# Editing a helical minibinder against a Bacillales NIPSNAP family protein

The target, a NIPSNAP family containing protein from Bacillales (possibly one domain of it): MLYELRIYDVNPGKMKVIQDRFKDHVIQLFMNHGMKITHFWEDADDANNRLYYVVEHANMETRNLNYNRFRNDPEWMEVKRISELDGPLVNKQESIFMKIQRFSKINKNITSP

The starting design, an 80-residue minibinder: SNSSEKKLRLARSQARLLQQMKTLREAFSAKMSVLEEQLEASSSKKDREEILRQMEALTGEHNASVMKVAAEQRAVEAAS

Predicted structure:
């Protein structure tokens, strides 16, 4: 299992627009292309204008196929275009690819009956 | 000013279009979820093939609806 931490530097005044775009469109579009968003955060310091989210992938090959399919999806292209008619929402994007360590699953059984 | 009025009109058009796209997406997802449940419950190859065909048709219909909305918006943008 491969995890991707995606980091967005959001342009001034665009935080609500980009969060609405994720909530209303991108989460479902990712899922339709086989990409599950597991966690989503806004930076705790509002001055940083940053978003973080984690995507779960089977492996790097699957990630590249699925993301390329999403990127070329006409629905996504139009959603992106419309949401950015008053300028781009994102100044910079970074991806960090991670693999889970077995010990990091220790919290999954805390609430088990 | 004319510039401020144009910006407000553009913002309302964008919000309206994104809401239309969201509504199309929600309707597609609801119908697809029903077919996914039917596929999971199916026990014959013939039934699964028919459900897969219906999923493909539903996807094609959704994509056509999205492209129609996109084309209407582009026409509005060109006229303004």
């Amino acid at each position: 299992m491969l995890y991707e931490l995606r980091i967005y530097d959001v342009n001034p005044g665009k935080m609500k627009v980009i969060q609405d775009r994720f909530k209303d469109h991108v989460i479902q579009l990712f899922m339709n292309h086989g990409m599950k968003i597991t966690h989503f955060w806004e930076d705790a310091d509002d001055a940083n204008n940053r978003l973080y989210y984690v995507v779960e992938h089977a492996n790097m090959e699957t990630r590249n196929l699925n993301y390329n399919r999403f990127r070329n999806d006409p629905e996504w292209m139009e959603v992106k275009r419309i949401s950015e008619l008053d300028g781009p929402l994102v100044n910079k994007q970074e991806s960090i690819f991670m693999k889970i360590q077995r010990f990091s699953k220790i919290n999954k059984n805390i609430t088990s009956p | 000013s004319n510039s401020s009025e144009k910006k407000l009109r553009l913002a309302r058009s964008q919000a309206r279009l994104l809401q239309q796209m969201k509504t199309l997406r929600e309707a597609f997802s609801a119908k697809m979820s029903v077919l996914e449940e039917q596929l999971e419950a199916s026990s014959s190859k013939k039934d699964r093939e028919e459900i897969l065909r219906q999923m493909e048709a539903l996807t094609g219909e959704h994509n056509a609806s999205v492209m129609k909305v996109a084309a209407e918006q582009r026409a509005v943008e060109a006229a303004s």

The site lies mainly along two helical stretches of the target, Asp24 to Asn32 and Pro74 to Ile82. It mixes hydrophobic side chains, such as target Val79 and Ile82, with charged ones, such as target Asp24, Glu75, Glu78 and Arg81. The binder meets it with two helices of its own.

All structures and binding outcomes here come from computation, and none has been measured. Each trial edits the incumbent, the best design so far. Residues belong to the binder unless marked as the target's.

## Trial 1: Ala70→His

Problem: Ala70, in helix 2, rests against target Glu78. What does a histidine ring do here?

Solution: The edit is expected to hurt, so the starting design stays. No reliable pose emerges, and crowding by the ring is only a guess.

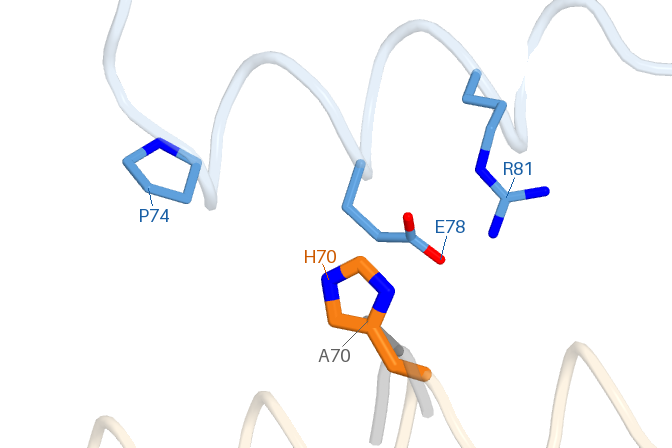
Ala70→His near target Pro74, Glu78 and Arg81, with the old side chain gray, the new one orange and target residues blue. Dashes in these pictures mark polar contacts in a single prediction; the text goes by what most predictions agree on, which may be fewer bonds.

## Trial 2: Met21→Leu

Problem: Met21, in helix 1, lies against target Glu75 and Glu78. How does a shorter, branched hydrophobe compare?

Solution: The prediction is level, and the edit is not kept. Leucine touches target Val79 instead, perhaps an even trade.

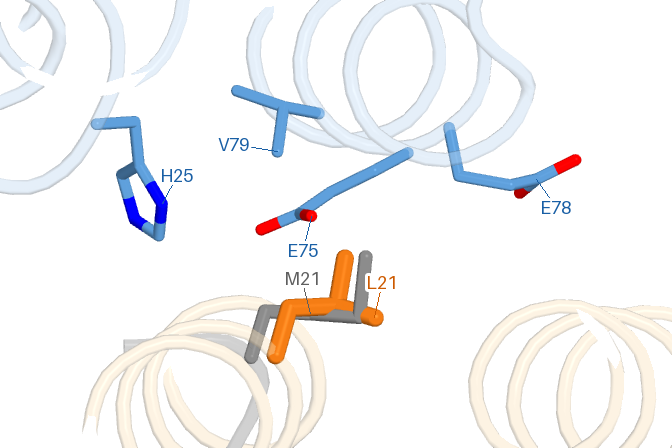
Met21→Leu among target His25, Glu75, Glu78 and Val79.

## Trial 3: Leu10→Ala

Problem: Leu10, in helix 1, grazes target Leu85. What follows from trimming it?

Solution: Predicted binding hardly moves, and Leu10 stays. Alanine makes no lasting contact, suggesting that the original one contributes little.

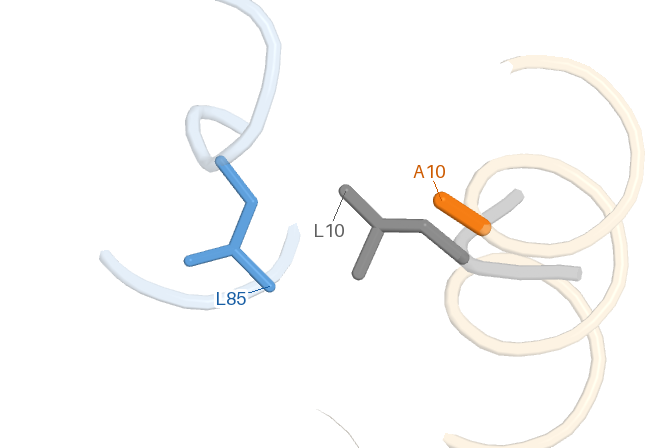
Leu10→Ala beside target Leu85.

## Trial 4: Glu36→Arg

Problem: Glu36, in helix 1, has no stable contact with the target. Does reversing its charge matter?

Solution: The variant is a far better predicted binder and becomes the incumbent. Arg36 has no stable contact either, but Arg25 gains hydrogen bonds to target His25 and Gln28 and lies against that histidine. A more positive binder may suit this acidic site, though the contacts do not show how the effect arises.

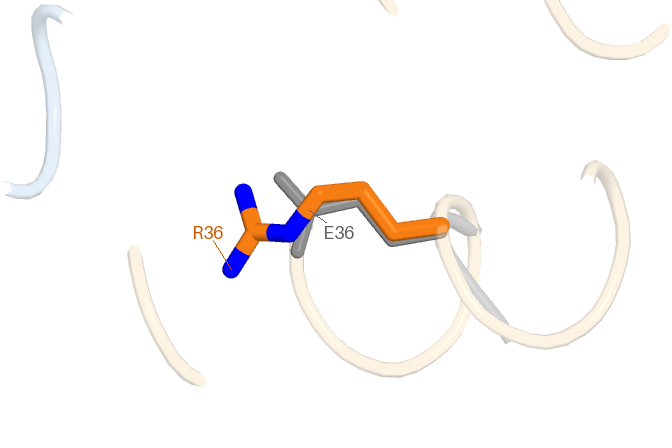
Glu36→Arg, with the old binder laid onto the new pose and no target residue close enough to draw.

## Trial 5: Met21→Lys + Gln73→His

Problem: Met21 touches target Glu75 and Glu78, while Gln73, in helix 2, brushes target Glu78 and Arg81. How do lysine and histidine fare?

Solution: They come out far behind in the prediction and are dropped. The complex has no dependable pose. Partly burying lysine's charge may be costly even near glutamates, but neither edit can be singled out.

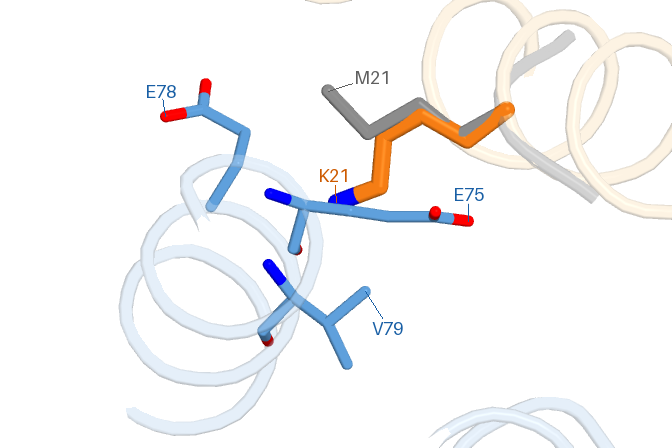
Met21→Lys near target Glu75, Glu78 and Val79, with the variant laid onto the earlier pose.

## Trial 6: Gln14→Arg

Problem: Gln14, in helix 1, leans on target Ile82. What about a longer, positive side chain?

Solution: This edit is expected to help and joins the incumbent. Arg14 reaches both target Ile82 and Leu85, and Leu18 gains contact with target His25. The added packing may outweigh the like charge of target Arg81 nearby and the loss of hydrogen bonds from Arg25 to target His25 and from His62 to target Glu75.

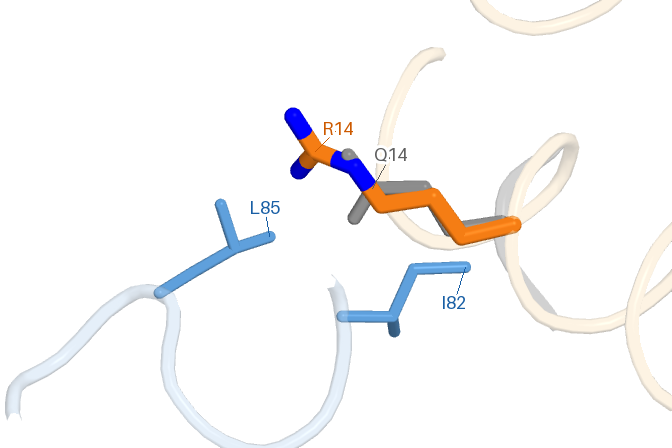
Gln14→Arg beside target Ile82 and Leu85.

## Trial 7: Met21→Asn + Gln73→Trp

Problem: Met21 meets target Glu75 and Glu78, and Gln73 skims target Glu78 and Arg81. What if the first becomes small and polar, the second large and aromatic?

Solution: The result is a much poorer predicted binder, and the incumbent stands. The pose changes: Asn21 hydrogen-bonds to target Asp73 and touches target Pro74, while Trp73 lies on target Pro74, Met77 and Glu78. These contacts apparently cannot replace the earlier fit, and either edit could be responsible.

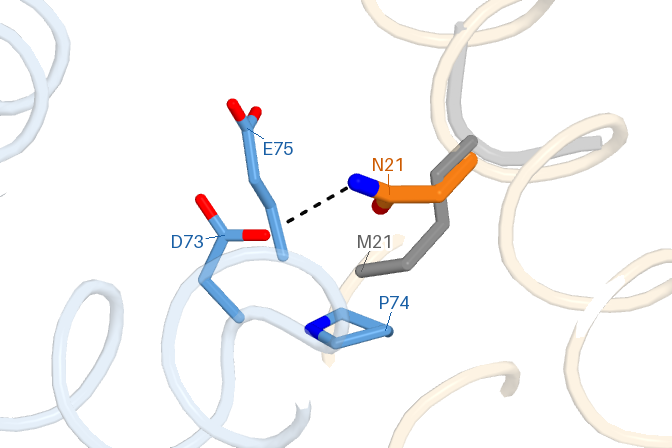
Met21→Asn near target Asp73, Pro74 and Glu75, with the old binder laid onto the new pose.

## Trial 8: Met21→Leu + Ala27→Pro

Problem: Met21 contacts target Glu75 and Glu78, whereas Ala27, also in helix 1, has no steady partner. What do leucine and proline do together?

Solution: The pair comes out ahead in the prediction, and both are carried forward. Leu21 touches target Glu75, and Pro27 stays off the interface. Lys22 gains a salt bridge to target Asp24, Arg25 regains its hydrogen bond to target His25, and Leu17 shifts from target Glu78 to Ile82. Arg14 moves clear of target Arg81, while Val66 leaves target Pro74.

Leucine alone is neutral in the starting design, so proline, which often bends helices, may be adjusting the fit. Without a trial of proline alone, the credit belongs to the pair.

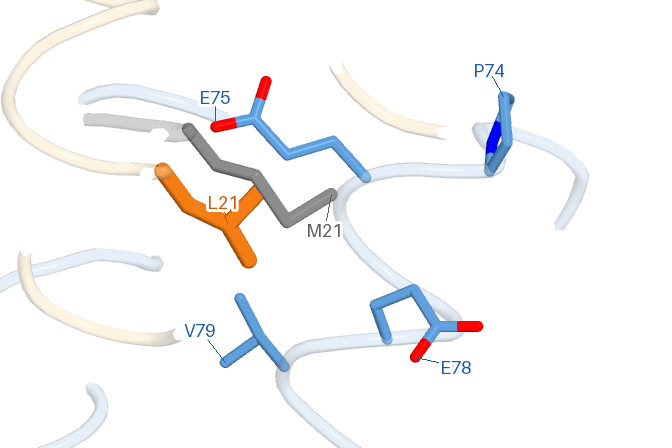
Met21→Leu among target Pro74, Glu75, Glu78 and Val79.

## Trial 9: Leu52→Glu

Problem: Leu52, in helix 2, makes no lasting target contact. What does a negative charge do there?

Solution: The prediction is essentially unchanged, and Leu52 stays. Glu52 also remains off the interface. Gains elsewhere, including a salt bridge from Arg14 to target Asp86, may offset the lost hydrogen bond from Gln73 to target Arg81.

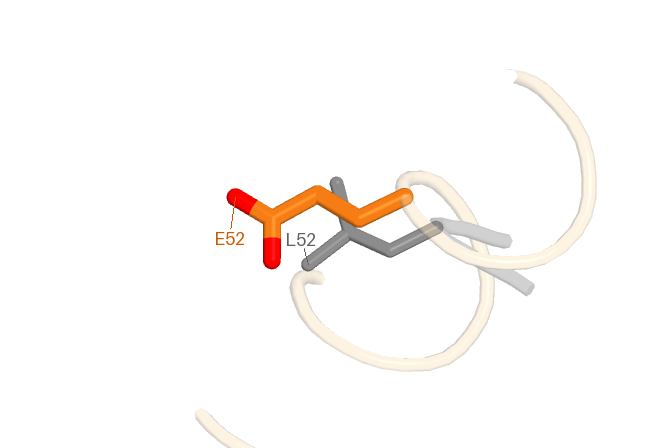
Leu52→Glu, with no target residue close enough to draw.

## Trial 10: Leu21→Ile

Problem: Leu21 sits against target Glu75. Does moving its branch point matter?

Solution: Isoleucine gives a poorer predicted binder and is set aside. It keeps target Glu75 and adds target Val79, so the contacts do not explain the loss. Branching next to the backbone may fit this spot less well.

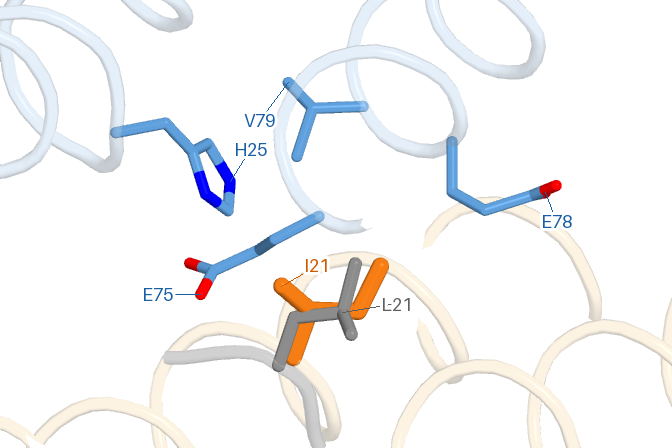
Leu21→Ile among target His25, Glu75, Glu78 and Val79.

## Trial 11: Leu21→His

Problem: What if a polar ring replaces Leu21 against target Glu75?

Solution: The two roughly tie in the prediction, and leucine remains. His21 lightly touches target Glu75, Glu78, Val79 and Ile82. Target Arg81 gains a salt bridge with binder Glu77 but loses its hydrogen bond with binder Gln73. A strongly hydrophobic side chain seems optional here.

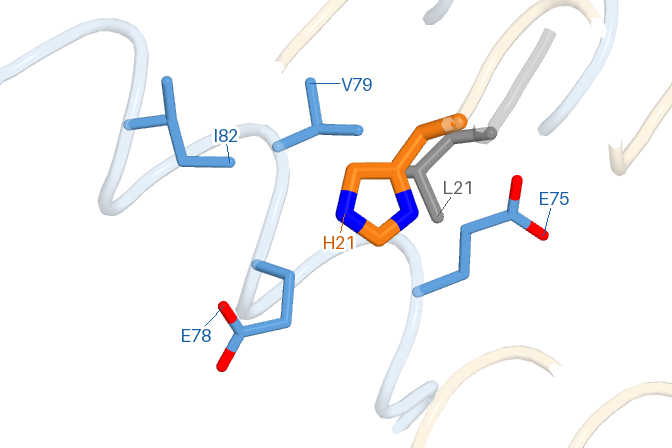
Leu21→His among target Glu75, Glu78, Val79 and Ile82.

## Trial 12: Asn63→Pro + Val66→Ser

Problem: In helix 2, Asn63 rests on target Pro74 and Val66 on target Glu75. How do proline and serine compare?

Solution: Together they are expected to hurt badly, and neither is kept. No trustworthy pose is found. Proline may distort a contacting stretch of helix and serine may give up packing, but their effects cannot be separated.

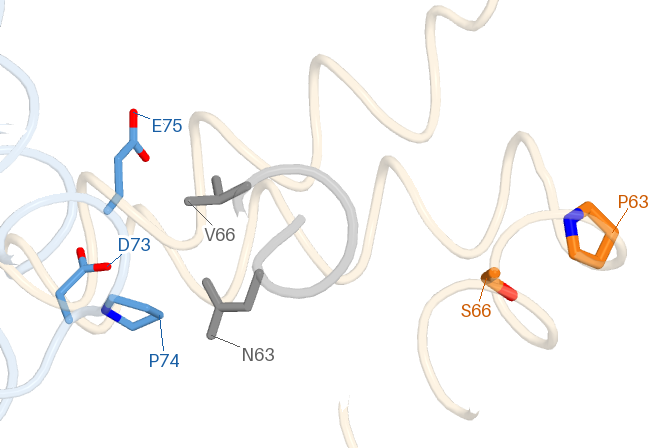
Asn63→Pro + Val66→Ser near target Asp73, Pro74 and Glu75, with the variant laid onto the earlier pose.

## Trial 13: Lys22→Arg

Problem: Lys22, in helix 1, forms a salt bridge with target Asp24. What changes with arginine?

Solution: Predicted binding holds steady, and lysine stays. Arg22 keeps the bridge and also lies against target Asp24 and His25. The shared positive charge is probably what counts.

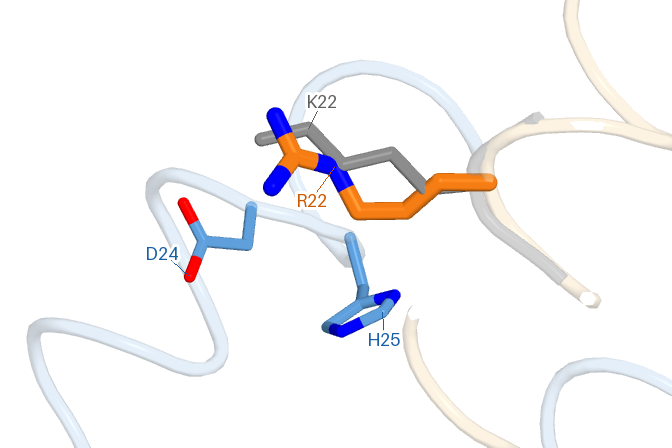
Lys22→Arg beside target Asp24 and His25.

## Trial 14: Leu17→Arg

Problem: Leu17, in helix 1, makes a hydrophobic contact with target Ile82. What happens when it becomes charged?

Solution: The variant comes out even in the prediction and is not adopted. Arg17 only grazes target Ile82. New contacts elsewhere, including Gln73 with target Ile82 and a salt bridge from Arg14 to target Asp86, may compensate.

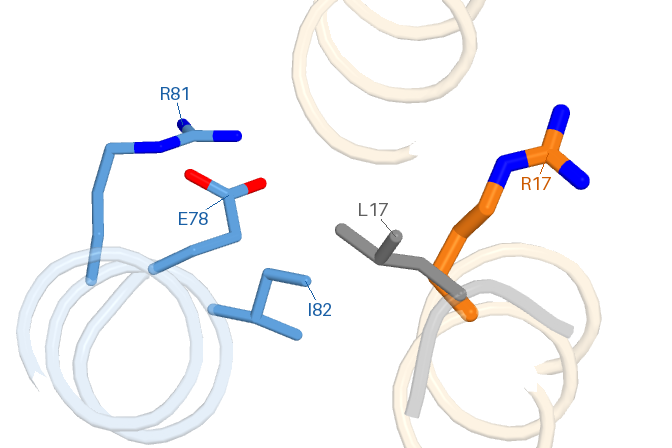
Leu17→Arg near target Glu78, Arg81 and Ile82.

## Trial 15: Glu49→Ala + Ala70→Val

Problem: In helix 2, Glu49 has no regular target partner, and Ala70 touches target Glu78. What comes of shrinking one and enlarging the other?

Solution: The pair is expected to make little difference, so the incumbent stays. Ala49 remains off the interface and Val70 still meets target Glu78, while nearby contacts reshuffle. Modest bulk seems tolerable at 70, at least alongside Ala49.

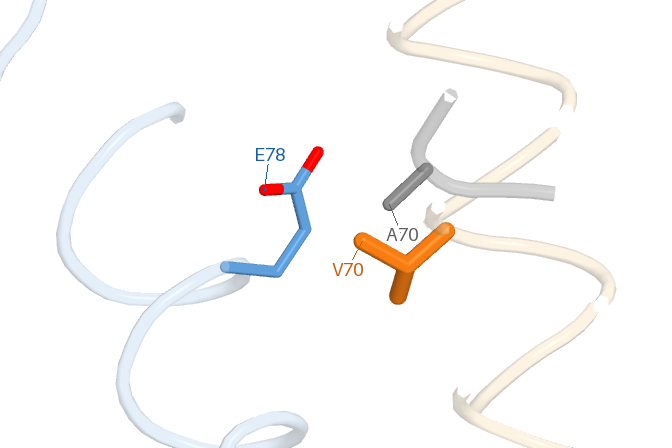
Ala70→Val beside target Glu78.

## Trial 16: Ala70→Arg

Problem: Ala70 lies against the negatively charged target Glu78. How does arginine fare there?

Solution: It comes out behind in the prediction, and alanine stays. Arg70 touches target Glu78 without forming a salt bridge. Gln73 loses its hydrogen bond to target Arg81, but that also happens in neutral trials. Taken with histidine and valine, the result suggests limited room at 70.

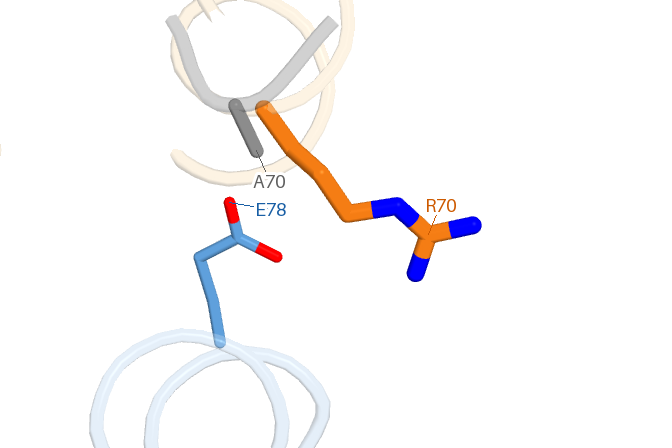
Ala70→Arg beside target Glu78.

## What this target wants from a binder

The best design overall comes from trial 8, carries Gln14→Arg + Met21→Leu + Ala27→Pro + Glu36→Arg, and is a far better predicted binder than the start, with a confidently modelled interface.

Its sequence: SNSSEKKLRLARSRARLLQQLKTLREPFSAKMSVLREQLEASSSKKDREEILRQMEALTGEHNASVMKVAAEQRAVEAAS

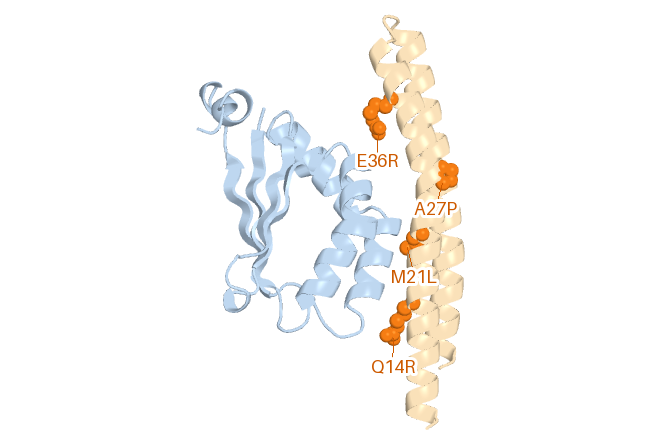
The whole final complex, with the target pale blue, the binder pale orange and the side chains that differ from the start as orange spheres.

On helix 1, the predictions favor hydrophobic packing flanked by positive side chains. Arg14, Leu17 and Leu18 cover target Ile82, with Arg14 extending to target Leu85, although 17 also accepts arginine. Lysine or arginine at 22 pairs with target Asp24. Arg25 links both target helices, hydrogen-bonding to target His25, Gln28 and the Asp24 backbone while forming a salt bridge with target Glu75. Ser29 hydrogen-bonds to target Asn32, and leucine or histidine suits position 21.

On helix 2, His62, Asn63, Val66 and a small residue at 70 meet target Pro74, Glu75 and Glu78. Gln73 hydrogen-bonds to target Arg81, and Arg74 pairs with target Glu78. Away from the contacts, the predictions strongly favor arginine over glutamate at 36, and they favor Pro27 in combination with Leu21.

They disfavor isoleucine at 21, histidine or arginine at 70, and especially the pairs Lys21 with His73, Asn21 with Trp73, and Pro63 with Ser66.